# Minibinder design review: a Paracoccus GNAT acetyltransferase

The target is an acetyltransferase (GNAT) family protein from Paracoccus.

Target sequence: MIRLQPIGHKDRDRVNHIAVLPEQEPFCGSIAQHFDDPRPNFDFHVVLRDDQPVGFFKIDRDYRAEYPFALPDELGLRGVMIDRREQGKGTGKAAMAALLPYLSQQYPQASSVALTVNEVNPLARAVYLAAGFIDTGEMFHGGRISAQHIMRLALKG

Starting binder sequence: MSSSDRVRLRVRYYDASTGEEKVYELPVSREAAEEIVKQHDGSRKFRFNFGDGDYVEIEVKPQ

The two are predicted to dock like this:
Amino acid sequence: MIRLQPIGHKDRDRVNHIAVLPEQEPFCGSIAQHFDDPRPNFDFHVVLRDDQPVGFFKIDRDYRAEYPFALPDELGLRGVMIDRREQGKGTGKAAMAALLPYLSQQYPQASSVALTVNEVNPLARAVYLAAGFIDTGEMFHGGRISAQHIMRLALKG
Amino acid sequence: MSSSDRVRLRVRYYDASTGEEKVYELPVSREAAEEIVKQHDGSRKFRFNFGDGDYVEIEVKPQ
């Protein structure tokens, strides 16, 4: 039912309808912001429900170049969005459950994936814990909204 | 060292597919705890339902 799939930077029209709730936008951004970002290190991915795009996320292939806490061969998970009309339907849980096998297949050289989550967003932290991310206990203080917990998911082993 | 300025969250994740509950005890700063409570209208305990029978319950423990 829920599948993850790569999309190209030219596939904006497939995902342009995806919008989070207004209060979520400061945490994850908008489709326009992500597609207008010219950096070449972001791979775009779509969350599909019955072949319909309902979510979006980015994989930062060069996470360590921007974030000193990143481990060697570590991906960054960024821009996680579930369309507001698809929230409350288990979409986020199903997408997160698919993430480990999907990333292991798409990025066979990657050892792990990491993310940051704002301290004031305990729901997101709980979702990532349930998906198997480890709360490293370390904090990133460069965030605009609040200090952020650094979380990590092993992709090998 | 002086006493910790951290507050603990109790997070209960109910997985409807298994019928099991996972409980996490998670630290946050005092400032973050106060903001979380403020965002929930002063409530120190609240629940998010995911629509597939799963839910998360978050309790901001007293310091």

All structures and outcomes here come from computational prediction, and none has been measured in an assay.

## The binder's strands and the helix facing target Glu119

Step 1 makes Y13F in binder strand 1, and the prediction flags a possible affinity loss. Tyr13 rests against target Ala130; phenylalanine keeps that contact and adds target Ala126. Binder Val28 also meets target Glu119, but binder Val56 and Asp52 lose target Ala126 and Gly90, respectively. Without its hydroxyl, the ring may settle differently at its neighbours' expense. The starting design remains the incumbent, the best design so far, on which each new mutation is made.

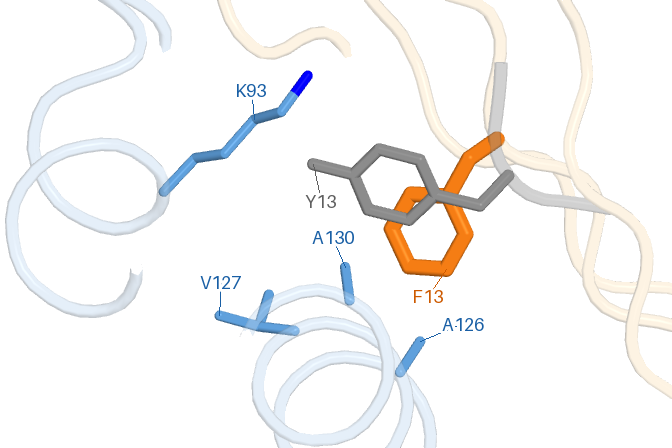
Y13F beside target Lys93, Ala126, Val127 and Ala130, with the old side chain in gray, the new one in orange and target residues in blue. Dashes in these pictures mark polar contacts in a single prediction; a bond that most other predictions lack is treated as absent in the text.

Step 2 makes S29N in strand 2, and recognition of the target is predicted to continue about unaltered. Ser29 forms both backbone and side-chain hydrogen bonds with target Glu119. Asparagine keeps only the backbone bond, while binder Val28 comes against the same glutamate. The serine's side-chain bond appears dispensable, or else the new contact compensates. Ser29 stays.

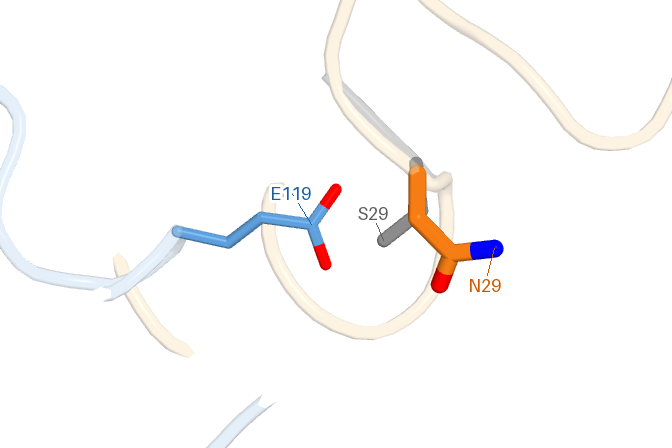
S29N with target Glu119.

In step 3, the G51V variant probably binds worse, according to the model. Gly51, in strand 3, only grazes target Gly88. Valine forms a backbone-to-backbone hydrogen bond with it and lies against both it and target Lys89. Binder Phe50 trades target Leu123 and Val127 for Gly88, and binder Asp52 loses target Gly90. The added contacts bring no net benefit, perhaps because a branched residue strains a backbone shape that glycine adopts easily. Gly51 is retained.

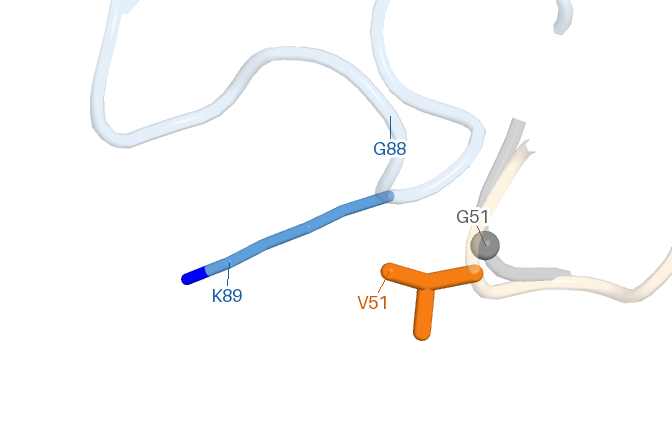
G51V alongside target Gly88 and Lys89.

Step 4 makes A32V in helix 1 and is flagged for a possible loss of predicted affinity. Both side chains touch target Glu119, so the contact changes lie elsewhere: binder Pro27 loses its backbone hydrogen bond to target Arg125, and binder Ser29 loses its bonds to Glu119. The extra bulk plausibly wedges strand 2 away from the target. The incumbent keeps Ala32.

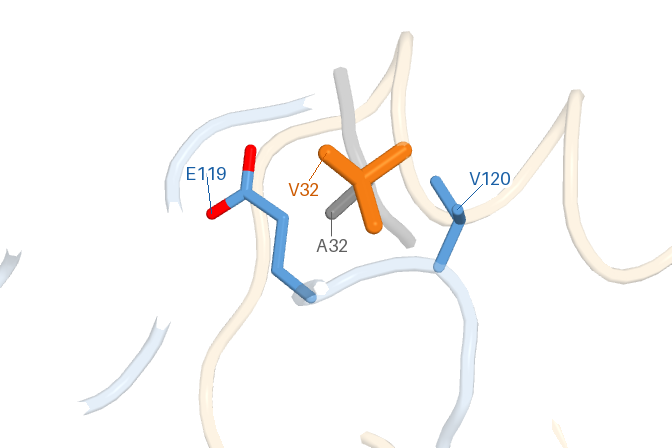
A32V with target Glu119 and Val120.

## Strands 2 and 3 along the target helix

With Y24I in step 5, modelled recognition stays about level. Tyr24, in strand 2, lies against target Leu129, which isoleucine scarcely reaches. Binder Tyr13 gains packing with target Ala126 and a hydrogen bond to its backbone, and binder Phe46 meets target Pro122. In exchange, binder Asp15 loses its salt bridge to target Lys93, and binder Phe50 and Asp52 lose target Leu123 and Gly90, respectively. These shifts may cancel out, and the mutation is not kept.

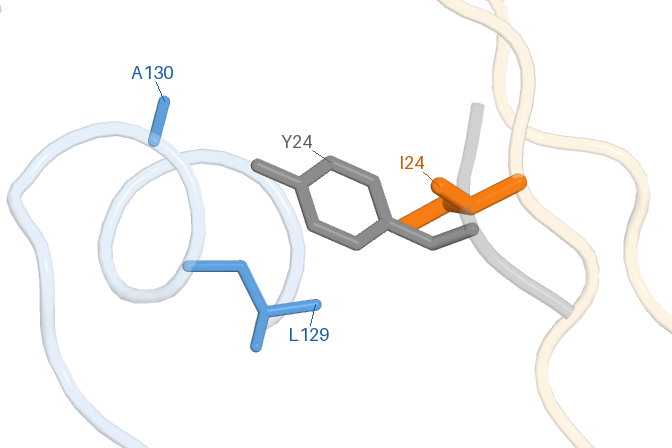
Y24I near target Leu129 and Ala130.

The Y24H variant of step 6 is expected to bind about as well as the incumbent. Histidine takes over the tyrosine's contact with target Leu129, and no other contact changes. Together with the isoleucine result, this suggests that the position does not specifically need a large phenolic ring. Tyr24 stays.

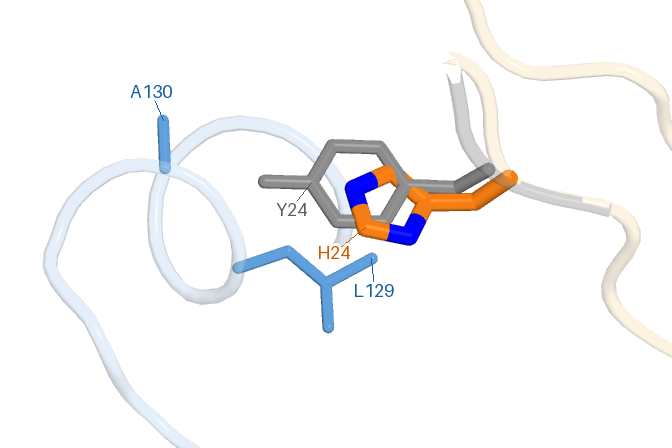
Y24H near target Leu129 and Ala130.

Step 7 makes F50L in strand 3, and the prediction flags a possible affinity gain. Phe50 sits against target Leu123 and Val127. Leucine gives up that packing and forms a backbone-to-backbone hydrogen bond with target Gly90, while binder Asp52 loses its contact with that glycine. The smaller side chain may let the main chain approach the target loop at a better angle. F50L is carried forward in the new incumbent.

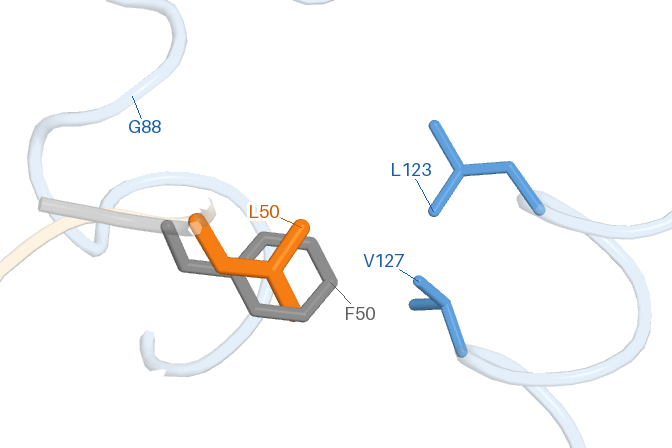
F50L with target Gly88, Leu123 and Val127.

With P27I in step 8, recognition is predicted to improve. Proline and isoleucine at this strand 2 position both make a backbone hydrogen bond to target Arg125, so the contacts do not explain the gain. One possibility is that isoleucine, which favors extended structure, supports the strand better than proline does. The incumbent now carries P27I/F50L.

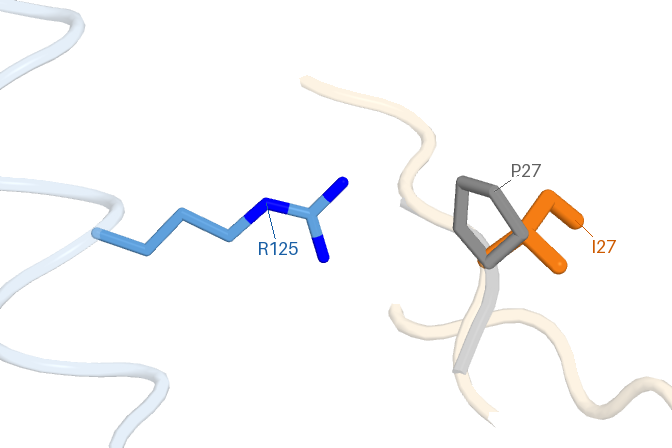
P27I with target Arg125.

## Around target Lys93

In step 9, the S17D variant is computed to bind about equally well. Ser17, in a binder loop, is at the edge of contact with target Lys93, and aspartate turns this into a salt bridge. That lysine already pairs with binder Asp15 and Asp54, so another carboxylate may add too little to repay its loss of surrounding water. The mutation is set aside.

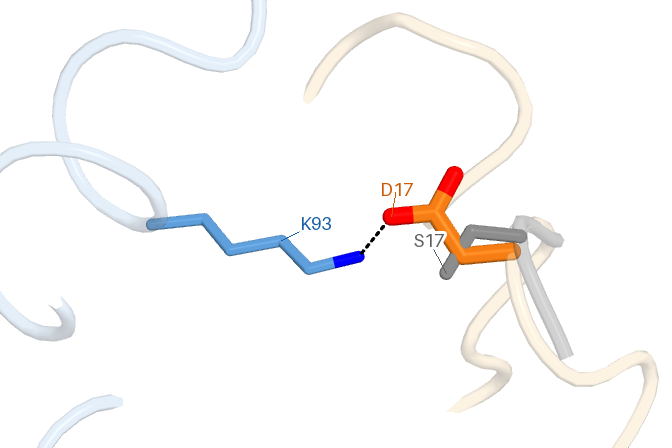
S17D with target Lys93.

Step 10 makes Y13F again, now on the P27I/F50L incumbent, and the flag is for a large loss of predicted affinity. As before, phenylalanine adds target Ala126 to the existing Ala130 contact, while binder Val56 loses Ala126. The recurrence suggests that the ring competes with Val56 for this small surface, although the contacts do not explain why the penalty is greater here. Tyr13 is retained.

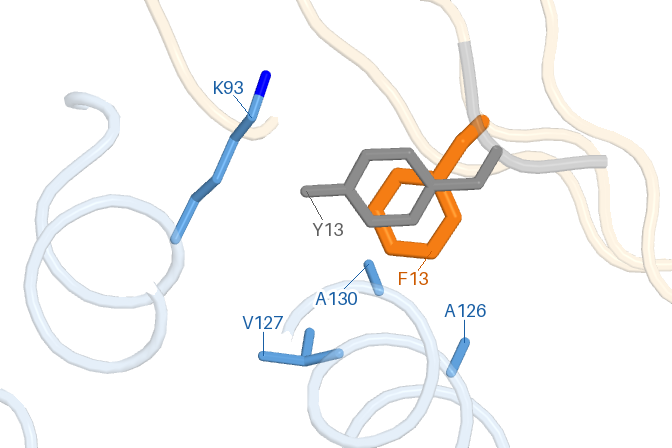
Y13F among target Lys93, Ala126, Val127 and Ala130.

With D54E in step 11, recognition is expected to deteriorate. Asp54, in strand 4, forms a salt bridge with target Lys93; glutamate still touches the lysine but no longer forms the bridge. Since the charge is unchanged, the likely cause is geometry, with the extra methylene carrying the carboxylate out of position. Asp54 stays.

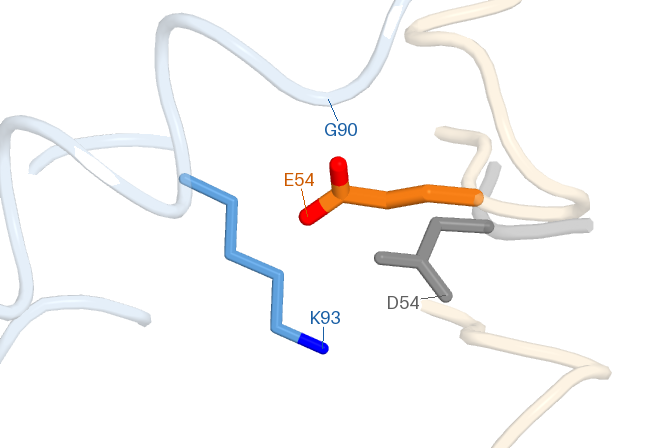
D54E with target Gly90 and Lys93.

The D52K variant of step 12 probably binds about equally in the model. In the incumbent, binder loop residue Asp52 only brushes target Lys89 and Gly90, and lysine retains just a faint contact with Lys89. Tolerance of a charge reversal next to a target lysine suggests that this side chain mostly faces solvent. The incumbent is unchanged.

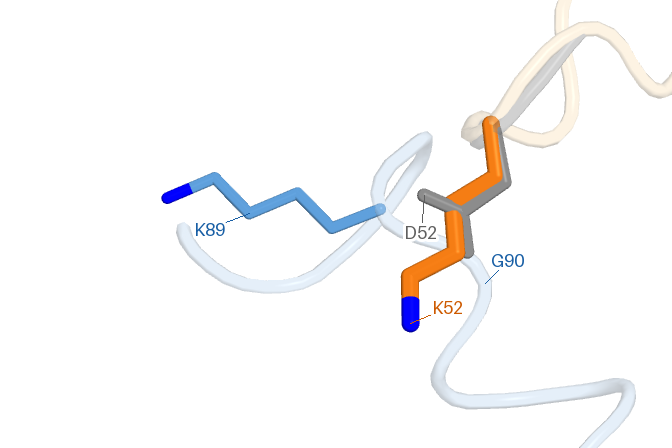
D52K near target Lys89 and Gly90.

## Helix 1 and strand 2 around target Val120

Step 13 makes Q39M in helix 1, flagged as possibly neutral for predicted affinity. Gln39 has only marginal contact with target Val120. Methionine skims both Val120 and the target's Phe27, while binder Leu9 gains contact with target Pro122. The position seems too peripheral for a hydrophobic side chain to bury much surface, and Gln39 stays.

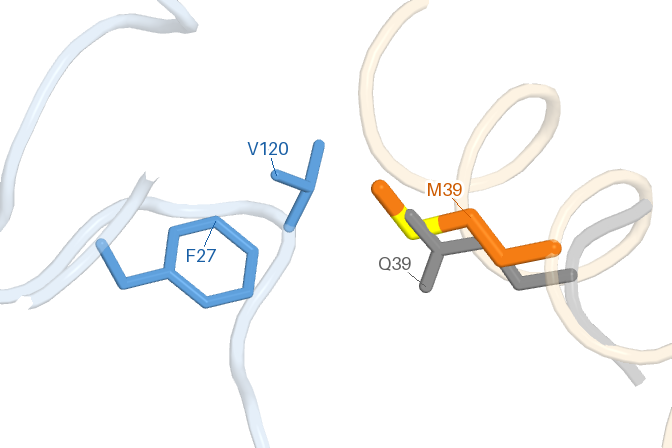
Q39M with target Phe27 and Val120.

With E35D in step 14, computed recognition is essentially unaltered. Glu35, in helix 1, leans on target Val120, whereas the shorter aspartate hardly reaches it. Weakening this contact has little apparent cost, which suggests that it is a minor part of the interface. The mutation is not adopted.

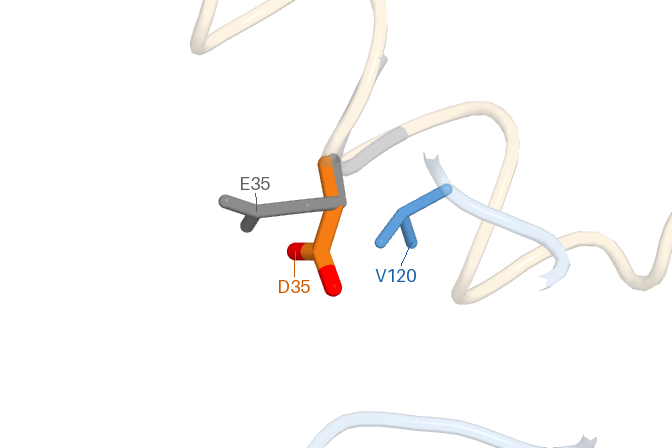
E35D with target Val120.

In step 15, the A32R variant is predicted to bind far worse. Where Ala32 touches only target Glu119, arginine extends across target Glu119, Val120 and Ser146. Binder Leu9 meets target Pro122 and binder Gly51 gains a main-chain hydrogen bond with target Gly88, while binder Ser29 loses its side-chain bond to Glu119. S29N loses that bond without a net penalty, so it is unlikely to be the whole cause. Crowding where the helix approaches the target would fit both this result and A32V. Ala32 is retained.

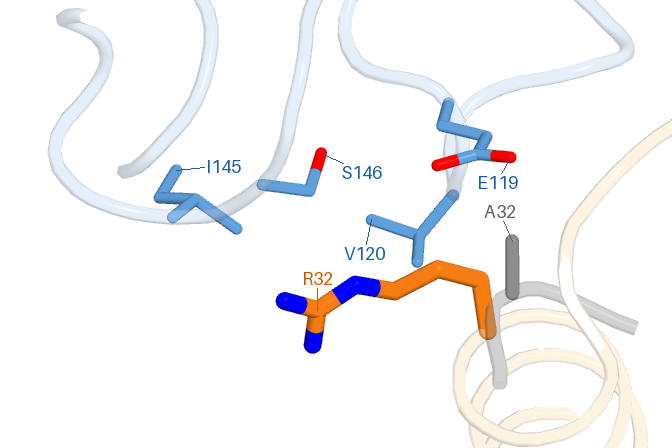
A32R with target Glu119, Val120, Ile145 and Ser146.

Step 16 makes E35M, and the prediction flags little or no change in affinity. Methionine rests on target Val120 as glutamate does. A nonpolar side chain might seem a better partner for valine, but glutamate, aspartate and methionine all fare alike, as might be expected of a partly exposed position. Glu35 stays.

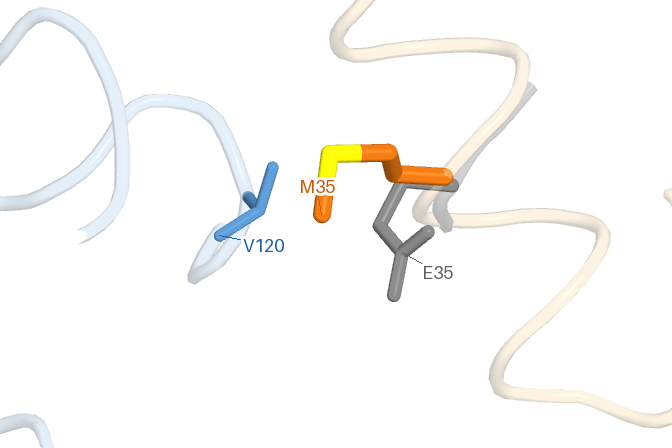
E35M with target Val120.

With I27T in step 17, recognition is expected to hold about steady. Threonine preserves the backbone hydrogen bond to target Arg125, and binder Arg6 gains a salt bridge with target Glu119. Threonine and isoleucine are both beta-branched and suited to strands, consistent with backbone shape mattering more here than hydrophobicity. The incumbent keeps Ile27.

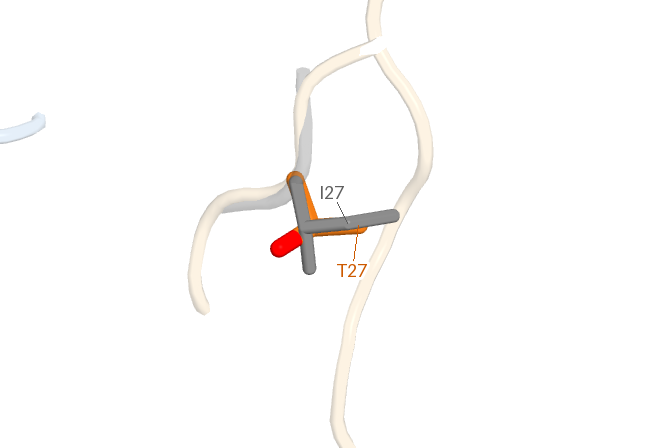
I27T, with no target residue close enough to be drawn.

The I36K variant of step 18 binds far worse in the prediction. Ile36, in helix 1, covers target Val120 and Pro122, and lysine keeps only Pro122. Binder Leu9 and Ala32 gain contact with target Pro122 and Val120, respectively, but binder Leu26 loses target Leu129 and binder Ile27 loses its backbone bond to target Arg125. A charge on this nonpolar patch is probably costly and appears to unsettle strand 2 as well. Ile36 stays.

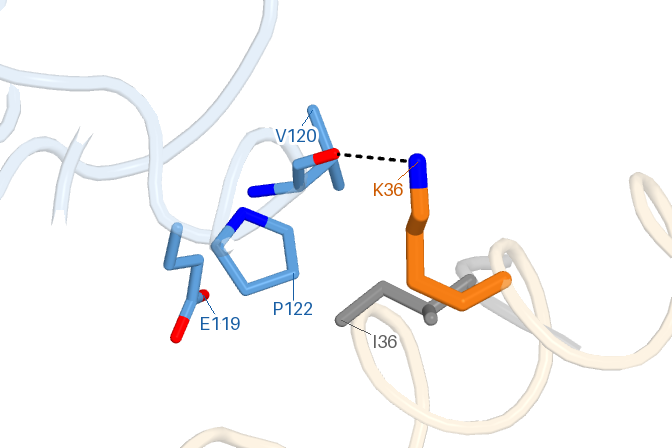
I36K with target Glu119, Val120 and Pro122.

## The whole interface

The best design overall is P27I/F50L. It is predicted to bind far better than the starting design, and its interface is modelled with confidence.

Final binder sequence: MSSSDRVRLRVRYYDASTGEEKVYELIVSREAAEEIVKQHDGSRKFRFNLGDGDYVEIEVKPQ

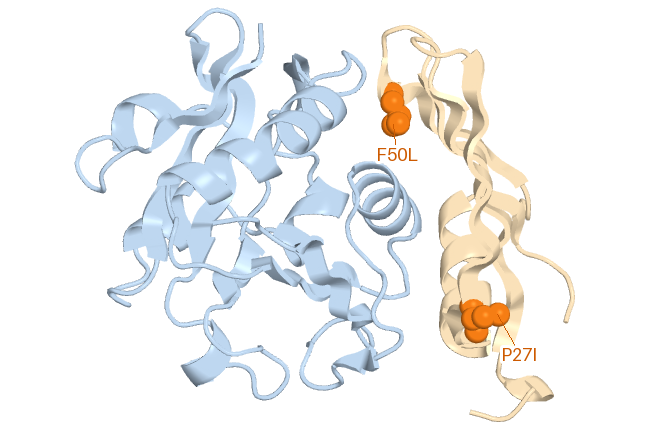
The whole final complex, with the target in pale blue, the binder in pale orange and the side chains changed by P27I/F50L as orange spheres.

The predictions favor a binder that covers the target's nonpolar surface from Val120 to Ala130. Binder Ile36 supplies a hydrophobic side chain over target Val120 and Pro122, and binder position 13, by target Ala130, prefers tyrosine to phenylalanine. Binder Leu26, Phe48, Val56 and Ile58 also line this surface, although no mutation tests them.

Polar contacts border that patch. The favored arrangement has a strand-forming residue, isoleucine or threonine, at binder position 27 by target Arg125, and keeps binder Ser29's backbone bond to target Glu119, with a small alanine nearby at binder position 32. Leucine is preferred to phenylalanine at binder position 50, where the backbone bonds to target Gly90. Aspartate at binder position 54 has a suitable reach for target Lys93.

The predictions argue against bulk at binder position 32, lysine at 36, valine in place of Gly51 and a longer acid at 54, even where these add contacts. Binder positions 17, 24, 29, 35, 39 and 52 tolerate the substitutions tried, but none of those raises predicted affinity.